The starting design is a nanobody modelled against 50S ribosomal protein L7 from Lactobacillus, lying across a mostly helical face of the target. The structures and outcomes here are all computed, not measured, so read every effect on binding as a prediction.

Target sequence: MHNRKKIINFLGLIQRAGKIVSGTDLVVSSIKTGKVKLVIIASDLSKATRQEIEALAQKKGLPIIDEFSELEISQAIGKTRKVLAVSDLGFSKAIQKKLNEGV

Starting nanobody: QVQLQESGGGLVQAGSSLRLACAATGSISSMNMLGWYRQAPGKQRGMVAIILSSGETNYADSVKGRFTISRDNAKNTVYLQMNSLKPEDTATYYCHAAKFDLDDDDFDIIEYWGQGTQVTVSS

Modelled complex:
Amino acid sequence: MHNRKKIINFLGLIQRAGKIVSGTDLVVSSIKTGKVKLVIIASDLSKATRQEIEALAQKKGLPIIDEFSELEISQAIGKTRKVLAVSDLGFSKAIQKKLNEGV
Amino acid sequence: QVQLQESGGGLVQAGSSLRLACAATGSISSMNMLGWYRQAPGKQRGMVAIILSSGETNYADSVKGRFTISRDNAKNTVYLQMNSLKPEDTATYYCHAAKFDLDDDDFDIIEYWGQGTQVTVSS
Repeated sequence: MHNRKKIINFLGLIQRAGKIVSGTDLVVSSIKTGKVKLVIIASDLSKATRQEIEALAQKKGLPIIDEFSELEISQAIGKTRKVLAVSDLGFSKAIQKKLNEGV
Repeated sequence: QVQLQESGGGLVQAGSSLRLACAATGSISSMNMLGWYRQAPGKQRGMVAIILSSGETNYADSVKGRFTISRDNAKNTVYLQMNSLKPEDTATYYCHAAKFDLDDDDFDIIEYWGQGTQVTVSS
């Protein structure tokens, strides 16, 4: 994935645009209220928490990205977090497009 | 290179209005995101309002219904209309611009920040 750093920088921009929800509890509640367009979970997230979020996202038909570590996610948004949600469809599609372009 | 300069801050009483302006030395019409952020003493800089090139806006919950972001591309200026000001709105207000292309393979982001203008709201 040659776009890794660019996607991390883009998450920082999305955070500045006020379109990131972060933290497990807030992300879970945001999924349930229908505000989420994309879920991002740390690649090193605990199995139990991962399973809970994956079940919710699947029920709501939401895409999940799990390619970034907790460290990378935290660096992107400037606070320690294992779970993010993107609340903007355009930004969500742009992230997914960049991941799918591959090498 | 774009430079951003804020103006219009000052000391006002609660309930008053202010209009902040952010003048750019370059064209803002090519910017994908323009915004206002604020930082009070001892706090982190936080989003107040943004406007995207699509025209979509986003506001912090604390300012919704009171503040309005707008832009004038001909004057290369971004505005923040602040109505019904509260003491909690006291902060340094910073202008922000970002240029990026979501369809570009390079996906490069360029960001510009102003130096800030002080808004103080007395009770």

Numbering is sequential along each chain, with no antibody scheme. The binder's CDR3 lays F100, L102, F107 and I109 over a hydrophobic patch formed by target F10, L13, F91 and A94. Its acidic D103, D108 and E111 pair with target K97, K6 and R16, respectively. Binder M33 in CDR1, Y37 in the framework and I50 in CDR2 gather around target R16 and A17, while CDR2 residues E56 and N58 reach the target loop at G18 and K19.

Trial 1. What L52V does, basically, is reduce predicted binding. Neither leucine nor the shorter valine keeps a steady contact with the target from this CDR2 position, so the contacts leave the loss unexplained.

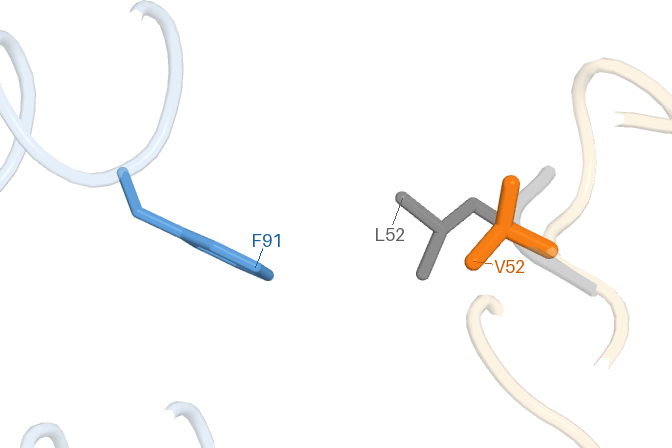
L52V beside target F91, with the old side chain in gray, the new one in orange and target residues in blue. Only one of the repeated predictions is pictured each time, with dashes for its possible hydrogen bonds; the text counts only contacts that most of the models share.

Trial 2. The N58D and F107Y change is predicted to hurt binding. D58 gains a salt bridge with target K19 but gives up the asparagine's hydrogen bonds to the backbone of A17 and G18. Y107 still lies against target K98 but leaves K6 and F10. Either loss could outweigh the new charge pair.

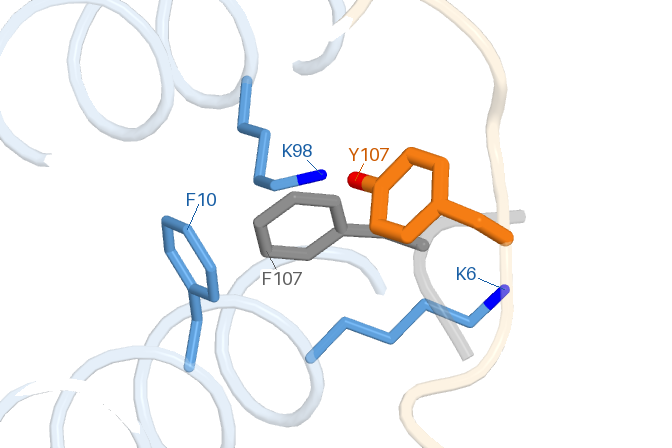
F107Y with target K6, F10 and K98.

Trial 3. Note re E56D: it improves predicted affinity for the target. The shorter acid keeps the salt bridge with target K19 and no longer sits close to target D88, which plausibly relieves repulsion between like charges. Nearby, binder L52 settles against target A17, and N58 shifts a hydrogen bond from the backbone of A17 to that of R16. This becomes the working design.

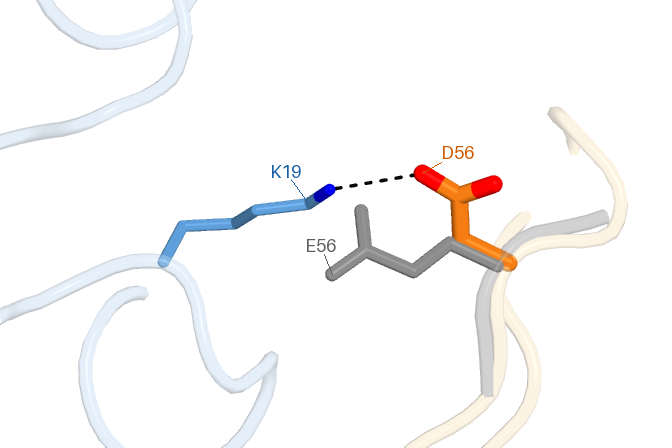
E56D with target K19, the old binder laid onto the new pose.

Trial 4. Provided I109Q is present, the binder's hold on the target is expected to loosen. Glutamine still touches target F10 and L13 and adds a hydrogen bond to the backbone of N9, but a polar amide is probably a poorer partner for that greasy surface. Farther off, binder D56 loses its salt bridge with target K19.

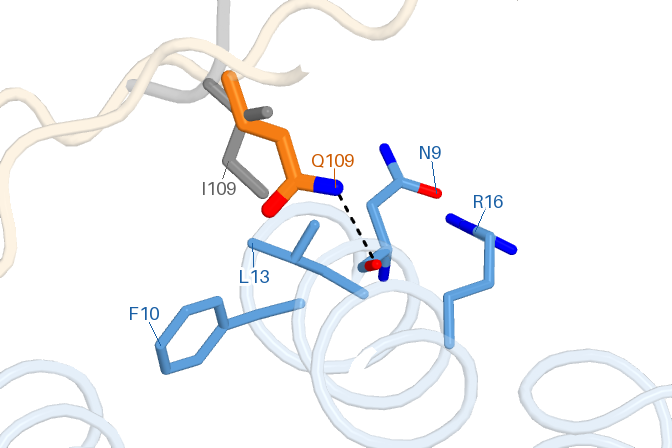
I109Q with target N9, F10, L13 and R16.

Trial 5. For F100A with D106Q, predicted binding to the target is lower. Alanine touches target F10 but gives up the ring's contacts with L13 and F91. D106, which in the working design pairs with target K6 and K98, becomes a neutral residue that only grazes K6. The pose shifts, and lost hydrophobic cover and lost charge pairing may both contribute.

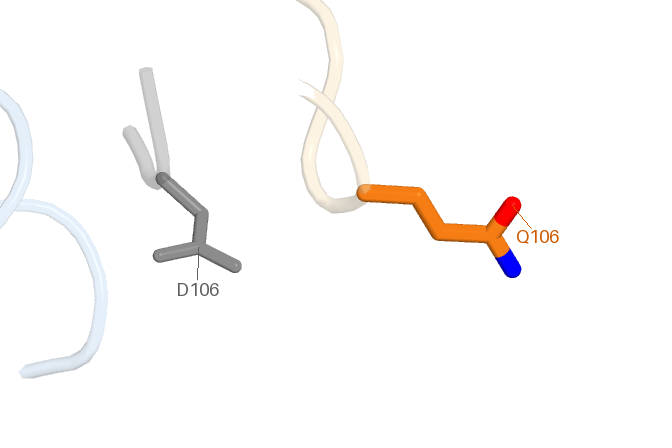
D106Q, with the old binder laid onto the new pose and no target residue near enough to draw.

Trial 6. What D56N and D105S do together is reduce modelled binding. S105 replaces an unfavorable approach to target E101 with a hydrogen bond, and also bonds to the backbone of K98. Neutral N56, however, loses the salt bridge with target K19 and has no lasting contact. That seems the likelier cost, though the two replacements are not tested apart.

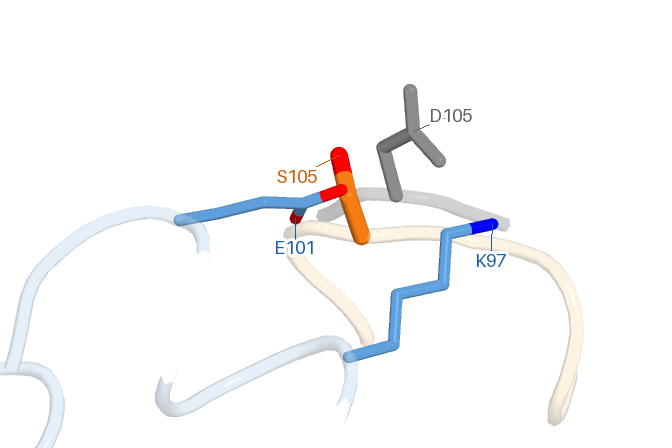
D105S with target K97 and E101.

Trial 7. The N58L and E111Q change hurts predicted binding badly, and the model cannot place the binder with confidence. In the working design both residues hold target R16, N58 by a hydrogen bond to its backbone and E111 by a salt bridge. Leucine's side chain cannot hydrogen-bond and glutamine has no charge, so two anchors on one arginine may go at once.

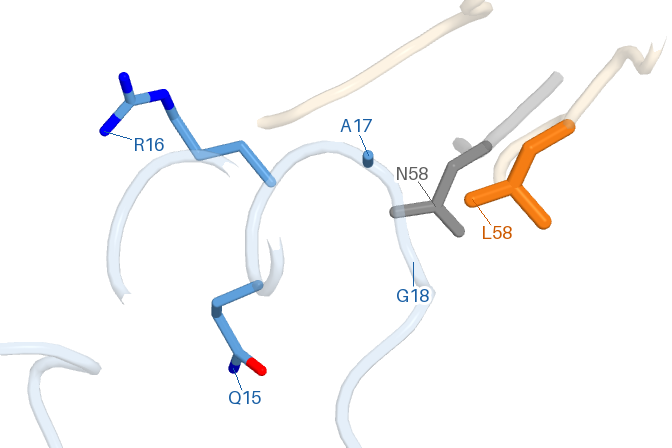
N58L with target Q15, R16, A17 and G18.

Trial 8. Note re L52Q with D106A: the pair weakens predicted affinity. Q52 trades packing against target A17 for a hydrogen bond to D88, and neighboring binder D56 loses its bridge to target K19. A106 makes a backbone hydrogen bond to target K6 but cannot replace the salt bridges with K6 and K98. The new bonds apparently fail to cover the losses.

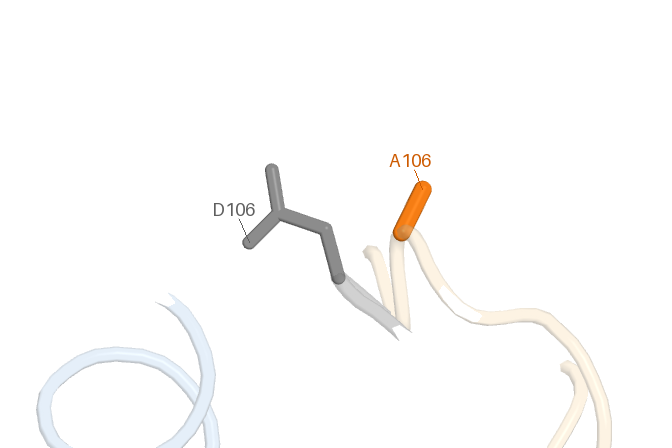
D106A, with the old binder laid onto the new pose and no target residue within drawing range.

Trial 9. With F100I and I109V present, the binder's hold is predicted to loosen. I100 keeps target F91 and exchanges L13 for F10, while V109 keeps both F10 and L13. Both side chains remain hydrophobic but shrink, so they may fill the patch less completely.

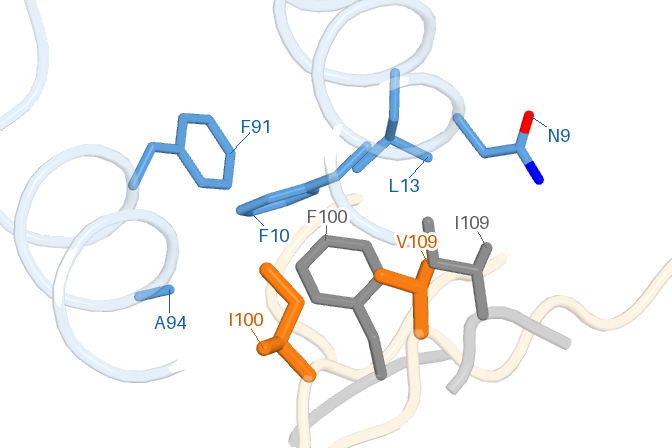
F100I and I109V with target N9, F10, L13, F91 and A94.

Trial 10. For L52V with D56I, computed binding is far lower, and no reliable pose emerges. The pair shortens the side chain resting on target A17 and removes the acid that pairs with K19. L52V was already unfavorable in the starting design, and a hydrocarbon facing the lysine's charge plausibly adds to the damage.

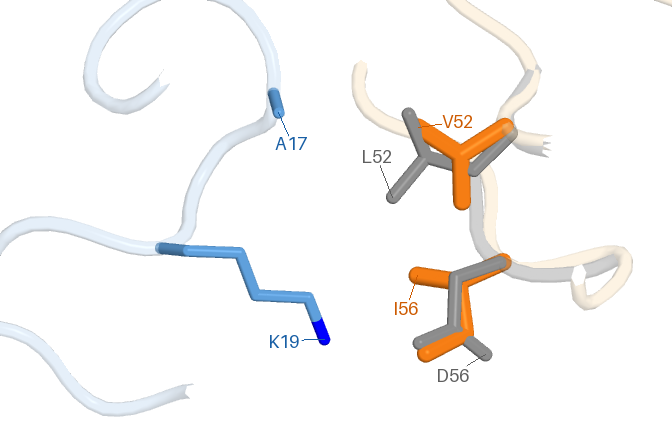
L52V and D56I with target A17 and K19, the variant laid onto the earlier design's pose.

Trial 11. What D108Y and I109V do is reduce predicted binding. D108 only brushes target K6 in the working design, and tyrosine finds no steady partner. V109 again retains target F10 and L13. Little changes locally, but binder M33 slips off target R16 and L52 off A17, so the cost may be indirect.

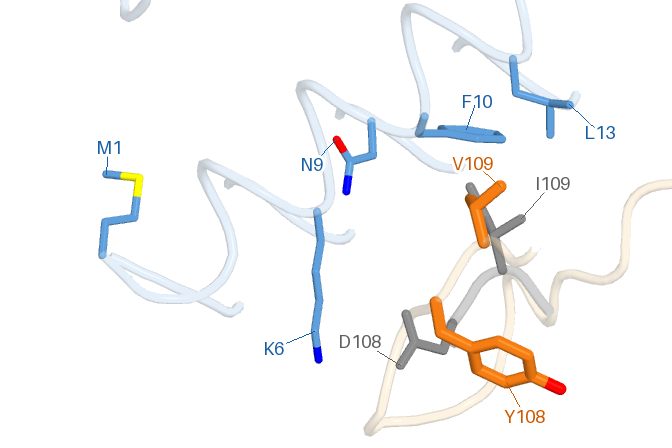
I109V and D108Y with target M1, K6, N9, F10 and L13.

Trial 12. The L102F and I109Y change is expected to hurt binding. F102 keeps target F10 and A94 but loses the leucine's contacts with G90 and F91. Y109 adds target N9 to F10 and L13, while binder D106 loses its bridge to target K98. Rigid rings may fit these sites less well than branched aliphatic chains.

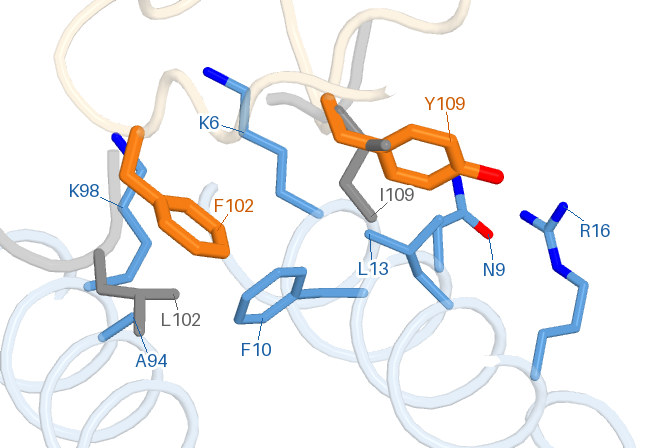
L102F and I109Y with target K6, N9, F10, L13, R16, A94 and K98, the old binder laid onto the new pose.

Trial 13. Note re D108R: it weakens modelled affinity. The aspartate's light touch on target K6 gives way to an arginine with no stable contact, and binder M33 and L52 again leave target R16 and A17. An acid probably suits this lysine-rich edge even without a close pairing.

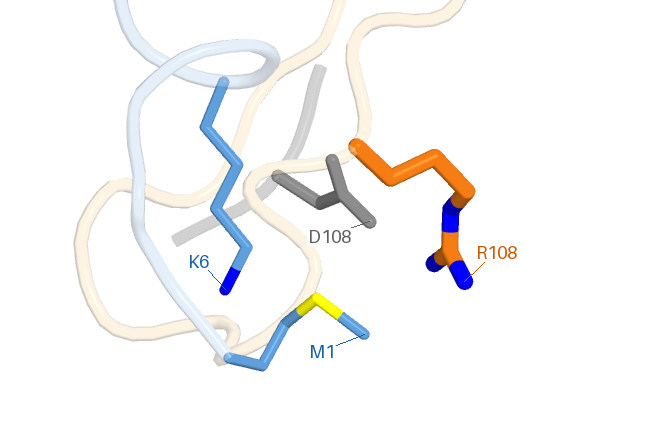
D108R with target M1 and K6.

Trial 14. Provided M33V and F100W are present, the binder's hold is predicted to tighten. V33 keeps target L13, leaves R16 and A17, and picks up F91. W100 leaves L13 but spans target F10, F91 and A94. Binder L52 moves from target A17 onto K19 and F91. The smaller residue may make room for the larger ring, though neither can be credited alone. Both join the working design.

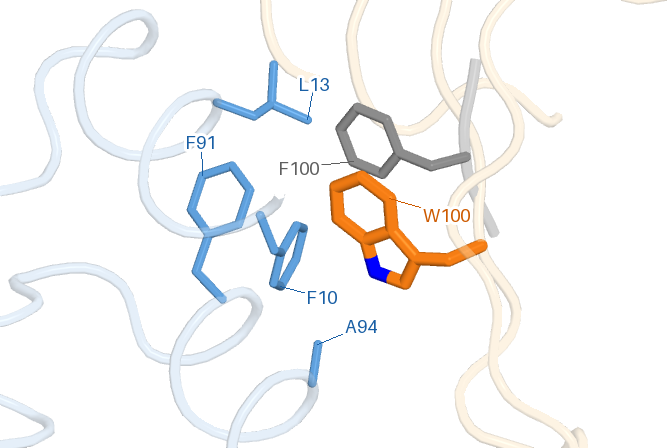
F100W with target F10, L13, F91 and A94.

Trial 15. For L52M, predicted binding is much lower. Methionine keeps target F91 but loses the leucine's packing against K19. Binder V33 also leaves target L13, and Y37 and I50 lose contacts with R16. Since valine fares poorly here too, leucine's particular length and branching may support the surrounding interface.

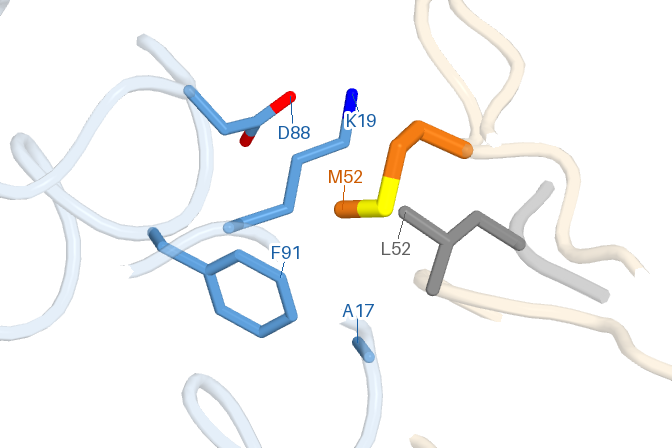
L52M with target A17, K19, D88 and F91.

Trial 16. What V33Y and N58M do is sharply reduce predicted binding. Y33 keeps target L13 but loses F91, perhaps because it is too bulky beside binder W100. M58 still rests on target A17 and G18 but cannot make the asparagine's hydrogen bond to the R16 backbone.

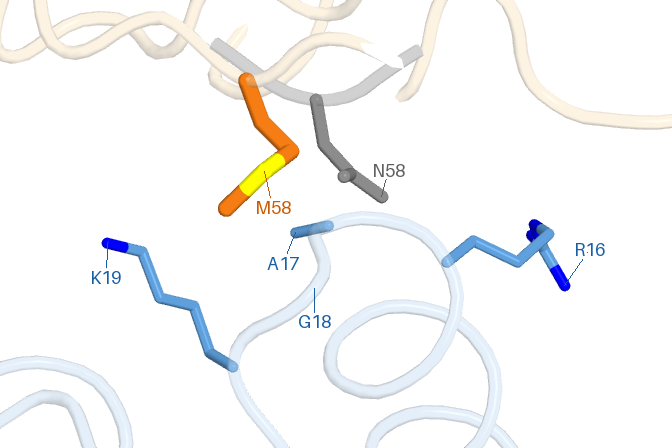
N58M with target R16, A17, G18 and K19.

Trial 17. The D103W and D108Q change hurts computed binding by a large margin. Position 103 only skims target K97 with either side chain. D108 forms a salt bridge with target K6 in the current working design, and glutamine retains just a faint contact. That lost pairing, along with less negative charge facing the lysines, is a plausible cause.

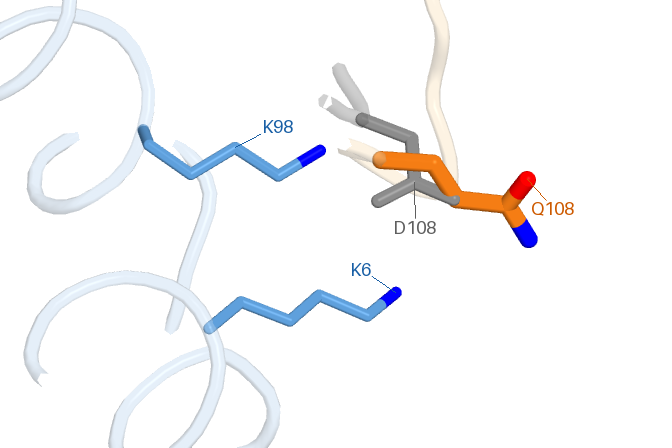
D108Q with target K6 and K98.

Trial 18. Note re M31F with A98V: the pair greatly improves predicted affinity. At the base of CDR3, alanine hardly reaches target L13, whereas valine packs against it, possibly filling a gap. Binder L102 loses contact with target A94. Position 31 in CDR1 has no steady target contact before or after, so any contribution from it is unexplained and cannot be separated from that of A98V. Both are kept.

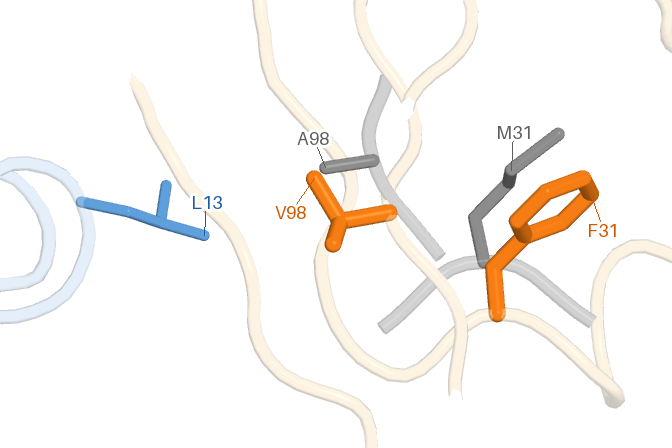
A98V and M31F with target L13.

The best design overall carries M31F, M33V, E56D, A98V and F100W. It is predicted to bind far better than the start, with a confidently modelled interface.

Final sequence: QVQLQESGGGLVQAGSSLRLACAATGSISSFNVLGWYRQAPGKQRGMVAIILSSGDTNYADSVKGRFTISRDNAKNTVYLQMNSLKPEDTATYYCHAVKWDLDDDDFDIIEYWGQGTQVTVSS

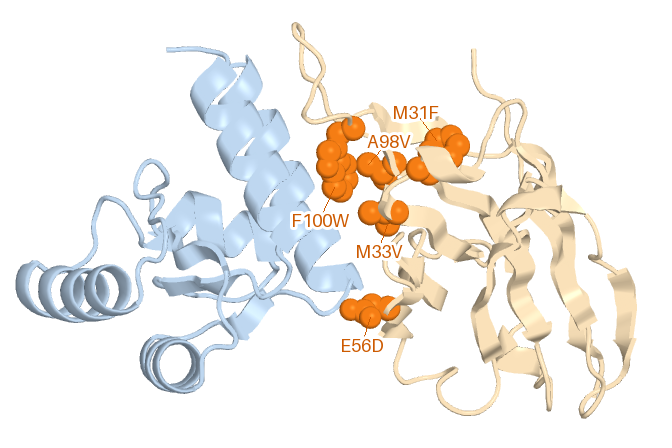
The whole final complex, with the target in pale blue, the binder in pale orange and side chains that differ from the start as orange spheres.

Against this target, the predictions favor closely fitted hydrophobic side chains surrounded by acids and hydrogen-bonding groups. The patch at target F10, L13, F91 and A94 takes a large aromatic at binder position 100, small branched residues at 33 and 98, leucine at 52 and isoleucine at 109. Binder L102 and F107 cover the neighboring helix around target K97 and K98.

Around the patch, the models favor a short acid at binder 56, reaching target K19 while staying clear of D88, and an acid at 108 for target K6 and K98. Target R16 is held by hydrogen bonds from binder Y37 and N58, with M47 and I50 packed alongside.

The predictions argue against replacing L52, putting a polar or positive residue in place of I109 or D108 respectively, and stripping acids that face the target's basic residues. Designs that shrink position 100 or give up the amide at 58 also fare worse, though that evidence comes only from paired replacements.